Student: A lysine on a helix of this target, rubrerythrin from the PVC group, is met by both acidic and aromatic side chains of a minibinder.

The target sequence is: MATNHDMINELRKSYAMELETVENYLANSIDLDGVRAEEIKKALLRDIEEELGHARKLGNLIKVLEGRVPGSLDLARGQRYLQPPDDSTDLIAVIRGVIRAEEEAIDQYKKLIKMRDPVDLVTQDLILEITGEEQAHRRQFIGFLYEYERGEAKRLTAAAA

The starting binder is: SERDELQDILDDHLIAQLTQALADYKAARRAGRISPAEAEAQHRRAVSEIYADFFRTERELFG

Structure prediction before any mutation:
């Protein structure tokens, strides 16, 4: 069973990840060029609002557990894959970066779920909801990737053998 | 690795079971056939059983 201290530490990581995602989605939504990028930019802008909502809920939970919500100087950074590419028309790089960031977020939330004792239904229900939303975002961007790379589904079937 | 693959399957199963339990709880709350307190108690029991099964299985597979 994880302690509140351990849970607070992992929630702070999740909080930092959500805020870094907001920053990088905003940067990519502005920096990306090209007519084919418009649906990607719309998705990024919509997702910013959801990611901010996640950060707010995680921060409130940290306070409920009597932890300290980190200010900007205490926020870990790690999303190298989500930096705007040097080529502003490289929308495939942006899409792959988003998928990677969603996978990292999902892995972090799975960790939180495995740490929780079932007596705290509020924490469990919140993390499950956020996980589902990240999975939906990931699936959406996989769909974008299929369109731009054509035939990705056929290759995935072959690789799974 | 096969160990990593098995762990992913187990973790995904946990998430699926908890997601279904939450859906069942919300449905019970919407239906109103039992009190909110009774729906919450049923949810707590379901969630507790899901975690107990998960940790027991994880321990049996990986020590």
């Amino acid at each position: 069973m994880a302690t509140n201290h351990d849970m607070i530490n992992e929630l702070r990581k999740s909080y930092a990840m959500e805020l870094e995602t907001v920053e990088n989605y905003l940067a990519n939504s502005i920096d990306l060029d090209g007519v084919r990028a418009e649906e990607i930019k719309k998705a990024l802008l919509r997702d910013i609002e959801e990611e901010l909502g996640h950060a707010r809920k995680l921060g409130n939970l940290i306070k409920v557990l009597e932890g300290r919500v980190p200010g900007s100087l205490d926020l870990a950074r790690g999303q190298r894959y989500l930096q705007p590419p040097d080529d502003s028309t490289d929308l495939i790089a942006v899409i792959r970066g988003v998928i990677r960031a969603e996978e990292e977020a999902i892995d972090q939330y799975k960790k939180l779920i495995k740490m929780r004792d079932p007596v705290d239904l509020v924490t469990q229900d919140l993390i499950l909801e956020i996980t589902g939303e990240e999975q939906a975002h990931r699936r959406q961007f996989i769909g974008f990737l299929y369109e731009y790379e054509r035939g990705e589904a056929k290759r995935l079937t072959a690789a799974a053998a | 690795s096969e160990r990593d693959e098995l762990q992913d399957i187990l973790d995904d199963h946990l998430i699926a079971q908890l997601t279904q339990a939450l859906a069942d709880y919300k449905a019970a709350r919407r239906a109103g056939r039992i009190s909110p307190a009774e729906a919450e108690a049923q949810h707590r029991r379901a969630v507790s059983e899901i975690y107990a099964d998960f940790f027991r299985t994880e321990r049996e597979l990986f020590g």

How do they fit together?

Tutor: Every structure and outcome here comes from computation, with nothing measured. That lysine is the target's K114, which forms salt bridges with binder D11 and E58 and lies against binder F54. Nearby, the target offers nonpolar surface at I113, P118, L121 and L128. The binder's first helix faces the site with I15, L18 and L22, and its second with H43, V47 and Y51.

Student: Would you keep the I15Y/H43M candidate or drop it?

Tutor: Drop it; predicted binding suffers badly. Binder I15 normally rests on target K110 and I113, while binder H43 touches target L121 and hydrogen bonds to D125. The candidate has no reliable bound arrangement, so there are no new contacts to show which mutation is responsible.

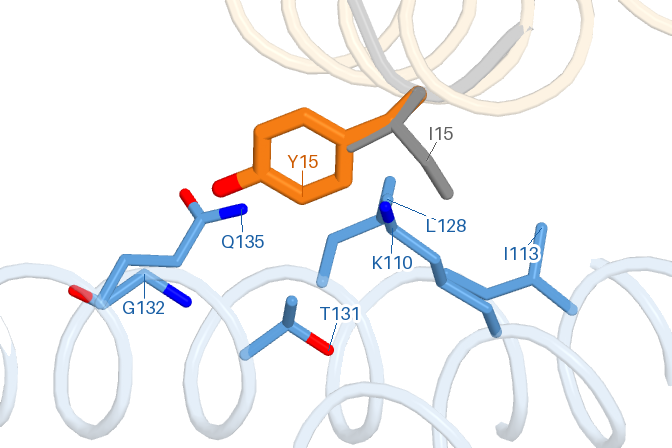
Binder mutation I15Y is shown with the old side chain gray, the new one orange, and target residues including K110, I113 and L128 blue. These views use one predicted model apiece and draw its polar contacts as dashes; some don't hold up in repeat predictions, and the text doesn't count them.

Student: What's the binding verdict on L18T/Y51R/F54L?

Tutor: Unfavorable: weaker predicted binding. Binder Y51 hydrogen bonds to the target backbone at I113 and leans on P118. Arginine adds backbone bonds to target K114 and R116 but leaves the proline. Binder T18 and L54 keep their partners with smaller side chains. Lost nonpolar packing may outweigh the added bonds, though no mutation is isolated.

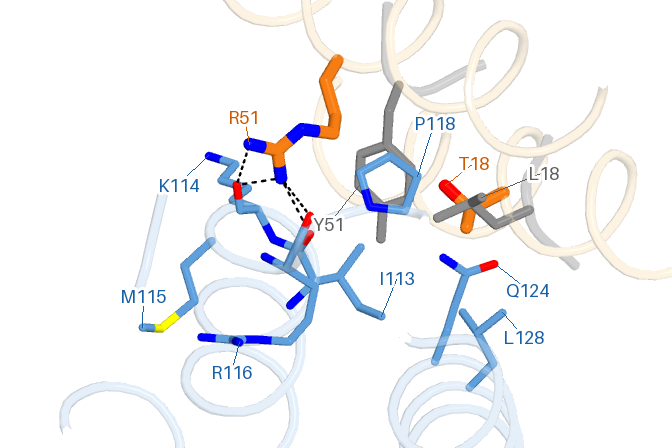
Binder mutations Y51R and L18T appear with target I113, K114, R116, P118, Q124 and L128.

Student: Could you say whether L18I/S48R/F55N is a favorable change?

Tutor: No, it is predicted to be unfavorable. Binder L18 reaches target Q124 and L128, whereas isoleucine, which branches closer to the backbone, keeps only Q124. Binder positions 48 and 55 make little contact before or after. Binder R44 and V47 also lose target L121, so the cost may be spread across both helices.

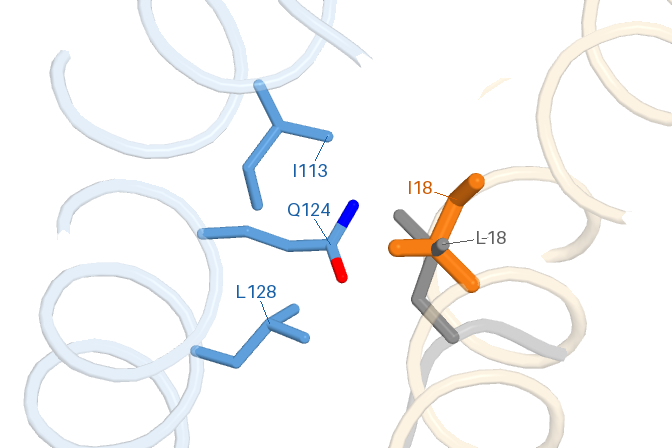
Binder mutation L18I appears with target I113, Q124 and L128.

Student: Rate H43N/S48A: helps, hurts, or neutral?

Tutor: It hurts, in the model. The shorter binder N43 only grazes target L121 and lacks histidine's hydrogen bond to target D125. Binder position 48 stays at the fringe, making position 43 the likelier cause, although the two change together.

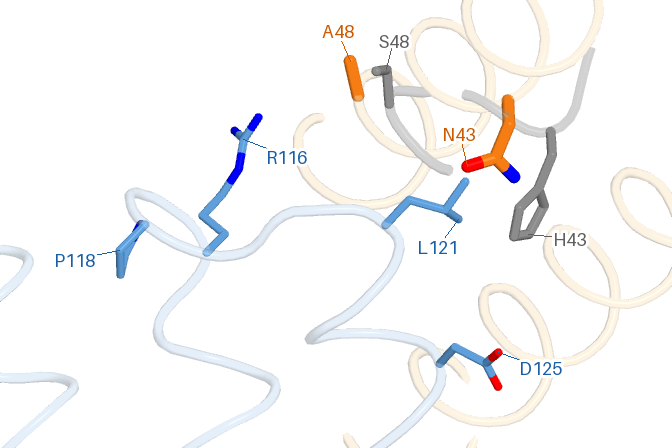
Binder mutations H43N and S48A appear with target R116, P118, L121 and D125.

Student: Say what H43F/Y51W does to the interaction.

Tutor: It is predicted to loosen it greatly. Phenylalanine cannot supply binder H43's hydrogen bond to target D125, and tryptophan removes the tyrosine that bonds to target I113. The candidate cannot be placed with confidence, so neither mutation can be judged separately.

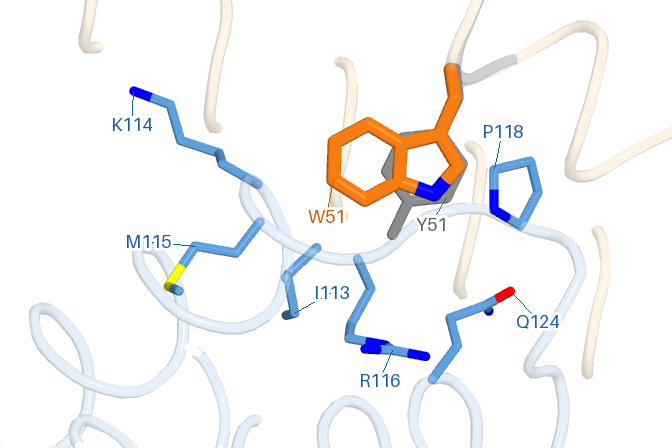
Binder mutation Y51W, laid onto the earlier design's pose, appears with target I113, K114, P118 and Q124.

Student: How would binding shift if the binder took on A28V?

Tutor: It is not expected to shift. Neither alanine nor valine at this first-helix position makes lasting contact with the target. The starting design remains the current lead.

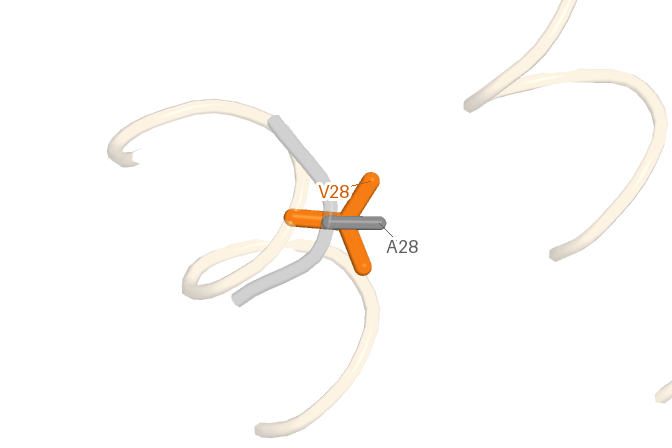
Binder mutation A28V is shown with no target residue close enough to draw.

Student: Would you keep F55R or drop it?

Tutor: Either way; predicted binding hardly moves. Binder F55 only brushes target K114, and arginine hydrogen bonds to that lysine's backbone. Meanwhile, binder E58 loses its salt bridge to the same lysine, so gain and loss may cancel. The current lead stays.

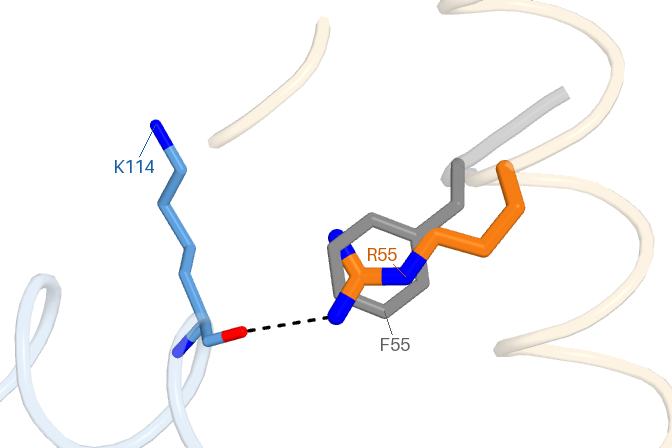
Binder mutation F55R appears with target K114.

Student: What's the verdict on V47S?

Tutor: Favorable: stronger predicted binding. On the second helix, binder V47 sits against target P118, L121 and Q124. Serine trades that packing for a hydrogen bond to Q124, suggesting that a small hydroxyl suits the glutamine's amide better than a branched hydrocarbon does. Elsewhere, binder L14 and Y25 gain target K114 and L121 respectively, while binder R44 and E58 lose contacts. V47S is carried forward in the current lead.

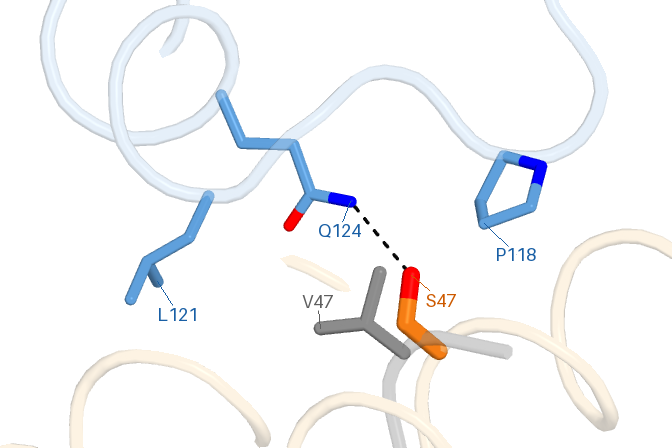
Binder mutation V47S appears with target P118, L121 and Q124.

Student: Is L18T a favorable change on that background?

Tutor: No, it is computed to be strongly unfavorable. Binder L18 now spans target I113 and L128, while threonine scarcely reaches Q124 and L128. Because this mutation comes alone, it is good evidence that the hydrophobic patch favors leucine's longer, nonpolar side chain.

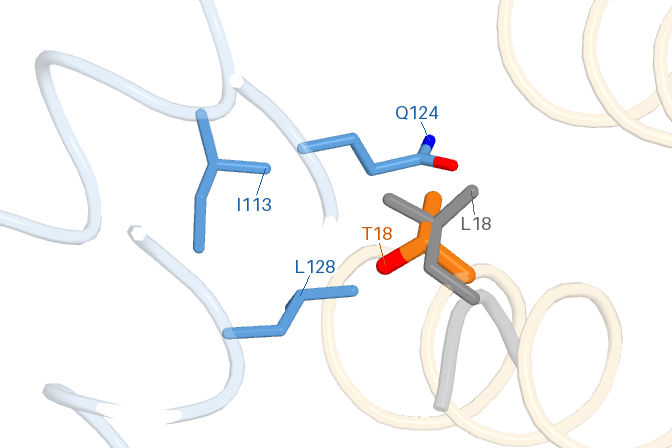
Binder mutation L18T appears with target I113, Q124 and L128.

Student: Does T19I help, hurt, or do neither?

Tutor: It hurts predicted binding. Threonine and isoleucine at this first-helix position both just skim target L128, so the contacts don't explain the loss.

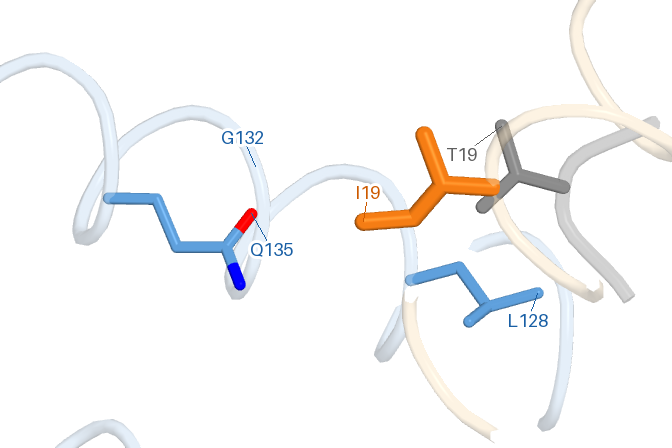
Binder mutation T19I appears with target L128, G132 and Q135.

Student: What does L14Y do to the interaction?

Tutor: It loosens the modelled interaction. Tyrosine lies against target K114 as leucine does, but binder Y51 on the other helix loses its bond to the backbone of target I113. The bulkier ring may disturb that neighboring contact.

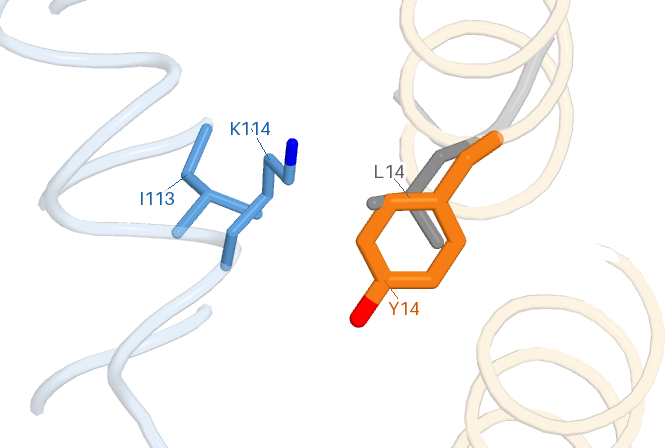
Binder mutation L14Y appears with target I113 and K114.

Student: How would binding shift with L14A?

Tutor: It is expected to weaken sharply. No dependable bound structure emerges. Alanine may be too short to replace leucine against target K114, or to support the binder's own helices, but both ideas are inference. The current lead keeps L14.

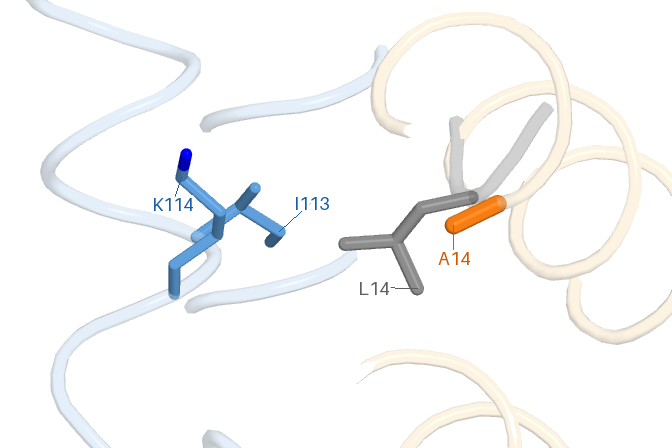
Binder mutation L14A, laid onto the earlier design's pose, appears with target I113 and K114.

Student: Would you keep A28V/Y51W or drop it?

Tutor: Keep it; predicted binding improves. Binder Y51 bonds to the backbone of target I113 and touches D117 and P118. Tryptophan instead covers I113 and P118 and hydrogen bonds to target Q124. The binder shifts, and its L14 and H43 give up contacts. Binder V28 still makes no lasting contact, which points toward tryptophan as the cause. Both mutations join V47S in the current lead.

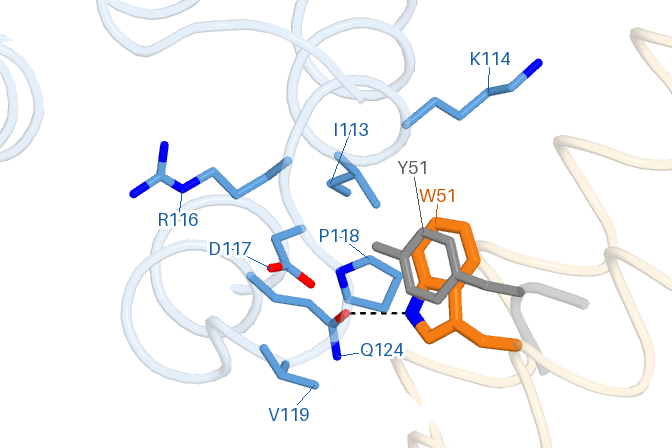
Binder mutation Y51W appears with target I113, D117, P118 and Q124.

Student: What's the binding verdict on the reversal, W51Y?

Tutor: Unfavorable: weaker computed binding. Tyrosine recovers its bond to target I113, and binder H43 regains target L121 and Q124, yet these don't compensate. With binder V28 unchanged, this isolates tryptophan's advantage on this background, plausibly its broad ring against I113 and its bond to Q124. The current lead retains W51.

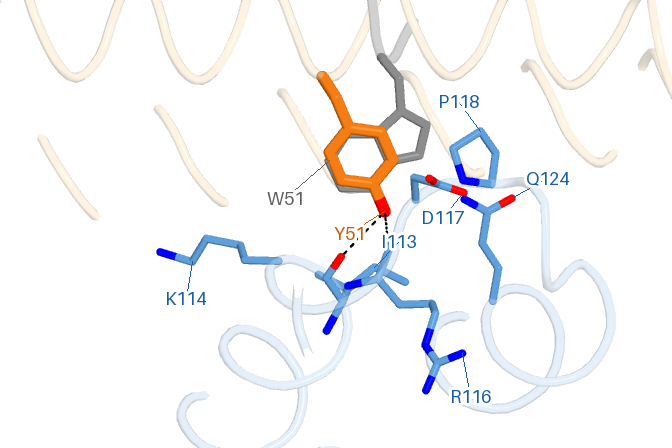
Binder mutation W51Y appears with target I113, D117, P118 and Q124.

Student: Could you say whether D12W/I15Y/K26R is favorable?

Tutor: No, the prediction is very unfavorable. Binder W12 touches target K110 but cannot replace aspartate's salt bridge to it. Binder Y15 keeps K110 and meets target L128 and T131 in place of I113. Binder R26 preserves lysine's salt bridge to target E129. The lost charge pair and altered packing are both plausible causes.

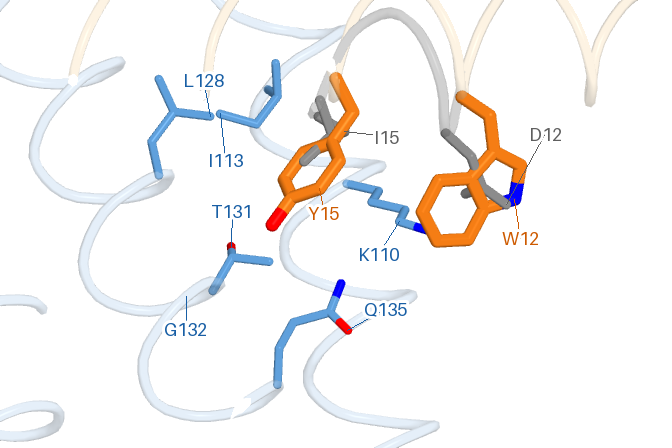
Binder mutations I15Y and D12W appear with target K110, I113, L128 and T131.

Student: Rate L14D: helps, hurts, or neutral?

Tutor: It hurts, by prediction. Binder L14 only lightly meets target K114 in the current lead, and aspartate makes no stable contact at all. An acid near a lysine doesn't guarantee a salt bridge, and aspartate may also support the helix less well.

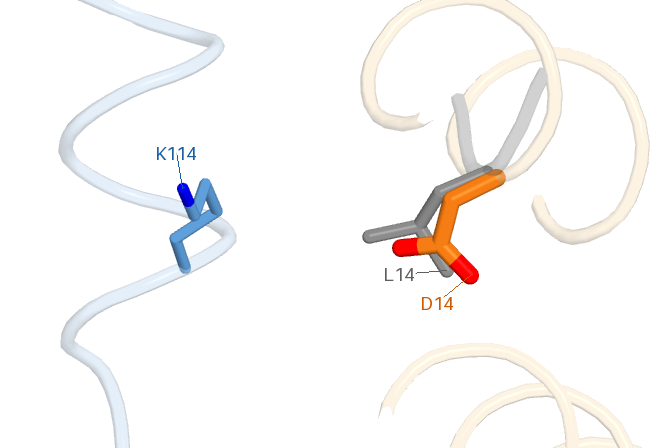
Binder mutation L14D appears with target K114.

Student: Say what K26N/E58D does to the interaction.

Tutor: It loosens it in the model. Binder K26's salt bridge to target E129 disappears with the neutral asparagine, and the shorter binder D58 loses glutamate's faint contact with target K114. The salt bridge looks like the larger loss, though neither mutation is isolated.

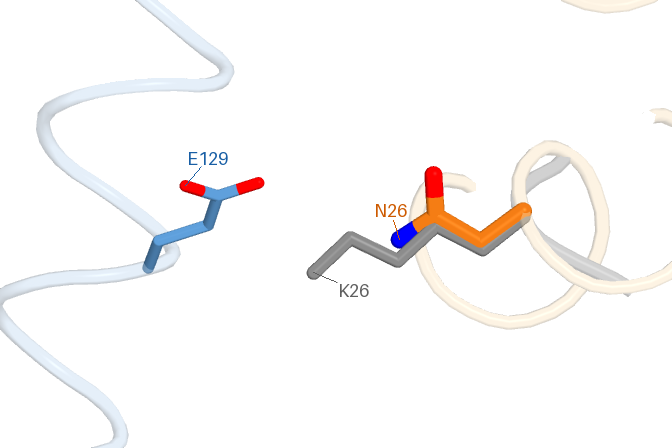
Binder mutation K26N appears with target E129.

Student: How would binding shift if the binder took on T19N/W51Y/F55R?

Tutor: It is predicted to strengthen, and this candidate becomes the current lead. Binder N19 settles against target L128, which threonine only skims. Binder Y51 gives up tryptophan's bond to target Q124, bonds to the I113 backbone and lies along the loop at R116, D117 and P118. Binder R55 exchanges phenylalanine's contact with target P118 for a salt bridge to D117 and a bond to the K114 backbone. The binder also repositions, restoring contacts through its L14, L18 and H43.

On earlier backgrounds, W51Y alone is predicted to hurt and F55R alone to be neutral. They may cooperate at the loop, or T19N may supply the gain; these candidates can't separate the possibilities.

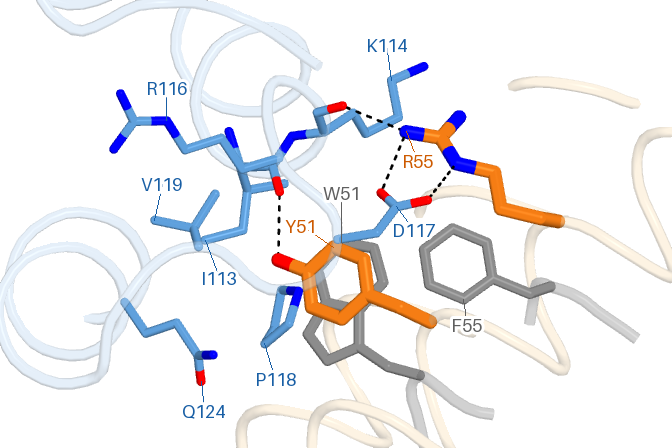
Binder mutations W51Y and F55R appear with target I113, K114, R116, D117 and P118.

Student: Which design comes out best overall?

Tutor: That one, with far better predicted binding than the start and a confidently modelled interface. It carries T19N/A28V/V47S/F55R, and its sequence is: SERDELQDILDDHLIAQLNQALADYKAVRRAGRISPAEAEAQHRRASSEIYADFRRTERELFG

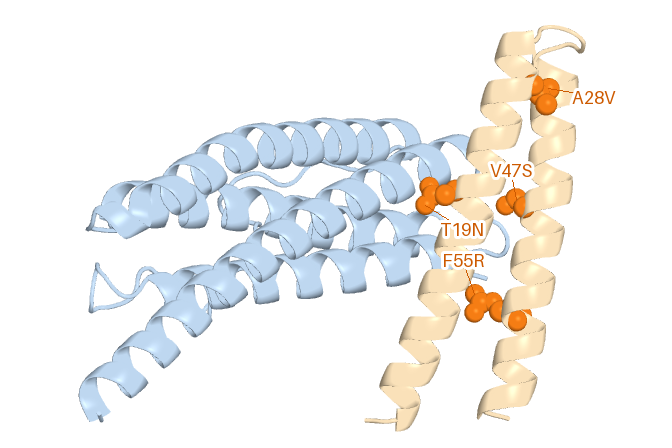
The final complex shows the target in pale blue, the binder in pale orange, and side chains that differ from the start as orange spheres.

Student: What does this target want from a binder?

Tutor: On the binder's first helix, the predictions favor medium-sized aliphatic side chains: L14 against target K114, I15 against target K110 and L128, and L18 across target I113 and L128. Complementary charges flank them, with binder D11 and D12 pairing with target K114 and K110, and binder K26 reaching a target acid, D125 or E129.

On the second helix, they favor a small hydrogen-bonding serine at 47 facing target Q124, with histidine retained at 43 beside target L121. Binder position 51 suits an aromatic that can also hydrogen bond. Tryptophan is preferred alongside binder T19 and F55, while the best design combines tyrosine with N19 and R55, the arginine pairing with target D117.

The predictions argue against threonine at binder position 18, isoleucine at 19, and alanine, aspartate or tyrosine at 14. Tyrosine at 15, arginine at 51, replacing H43 and removing the charges at 12 or 26 also look best avoided, though that evidence comes only from combined mutations.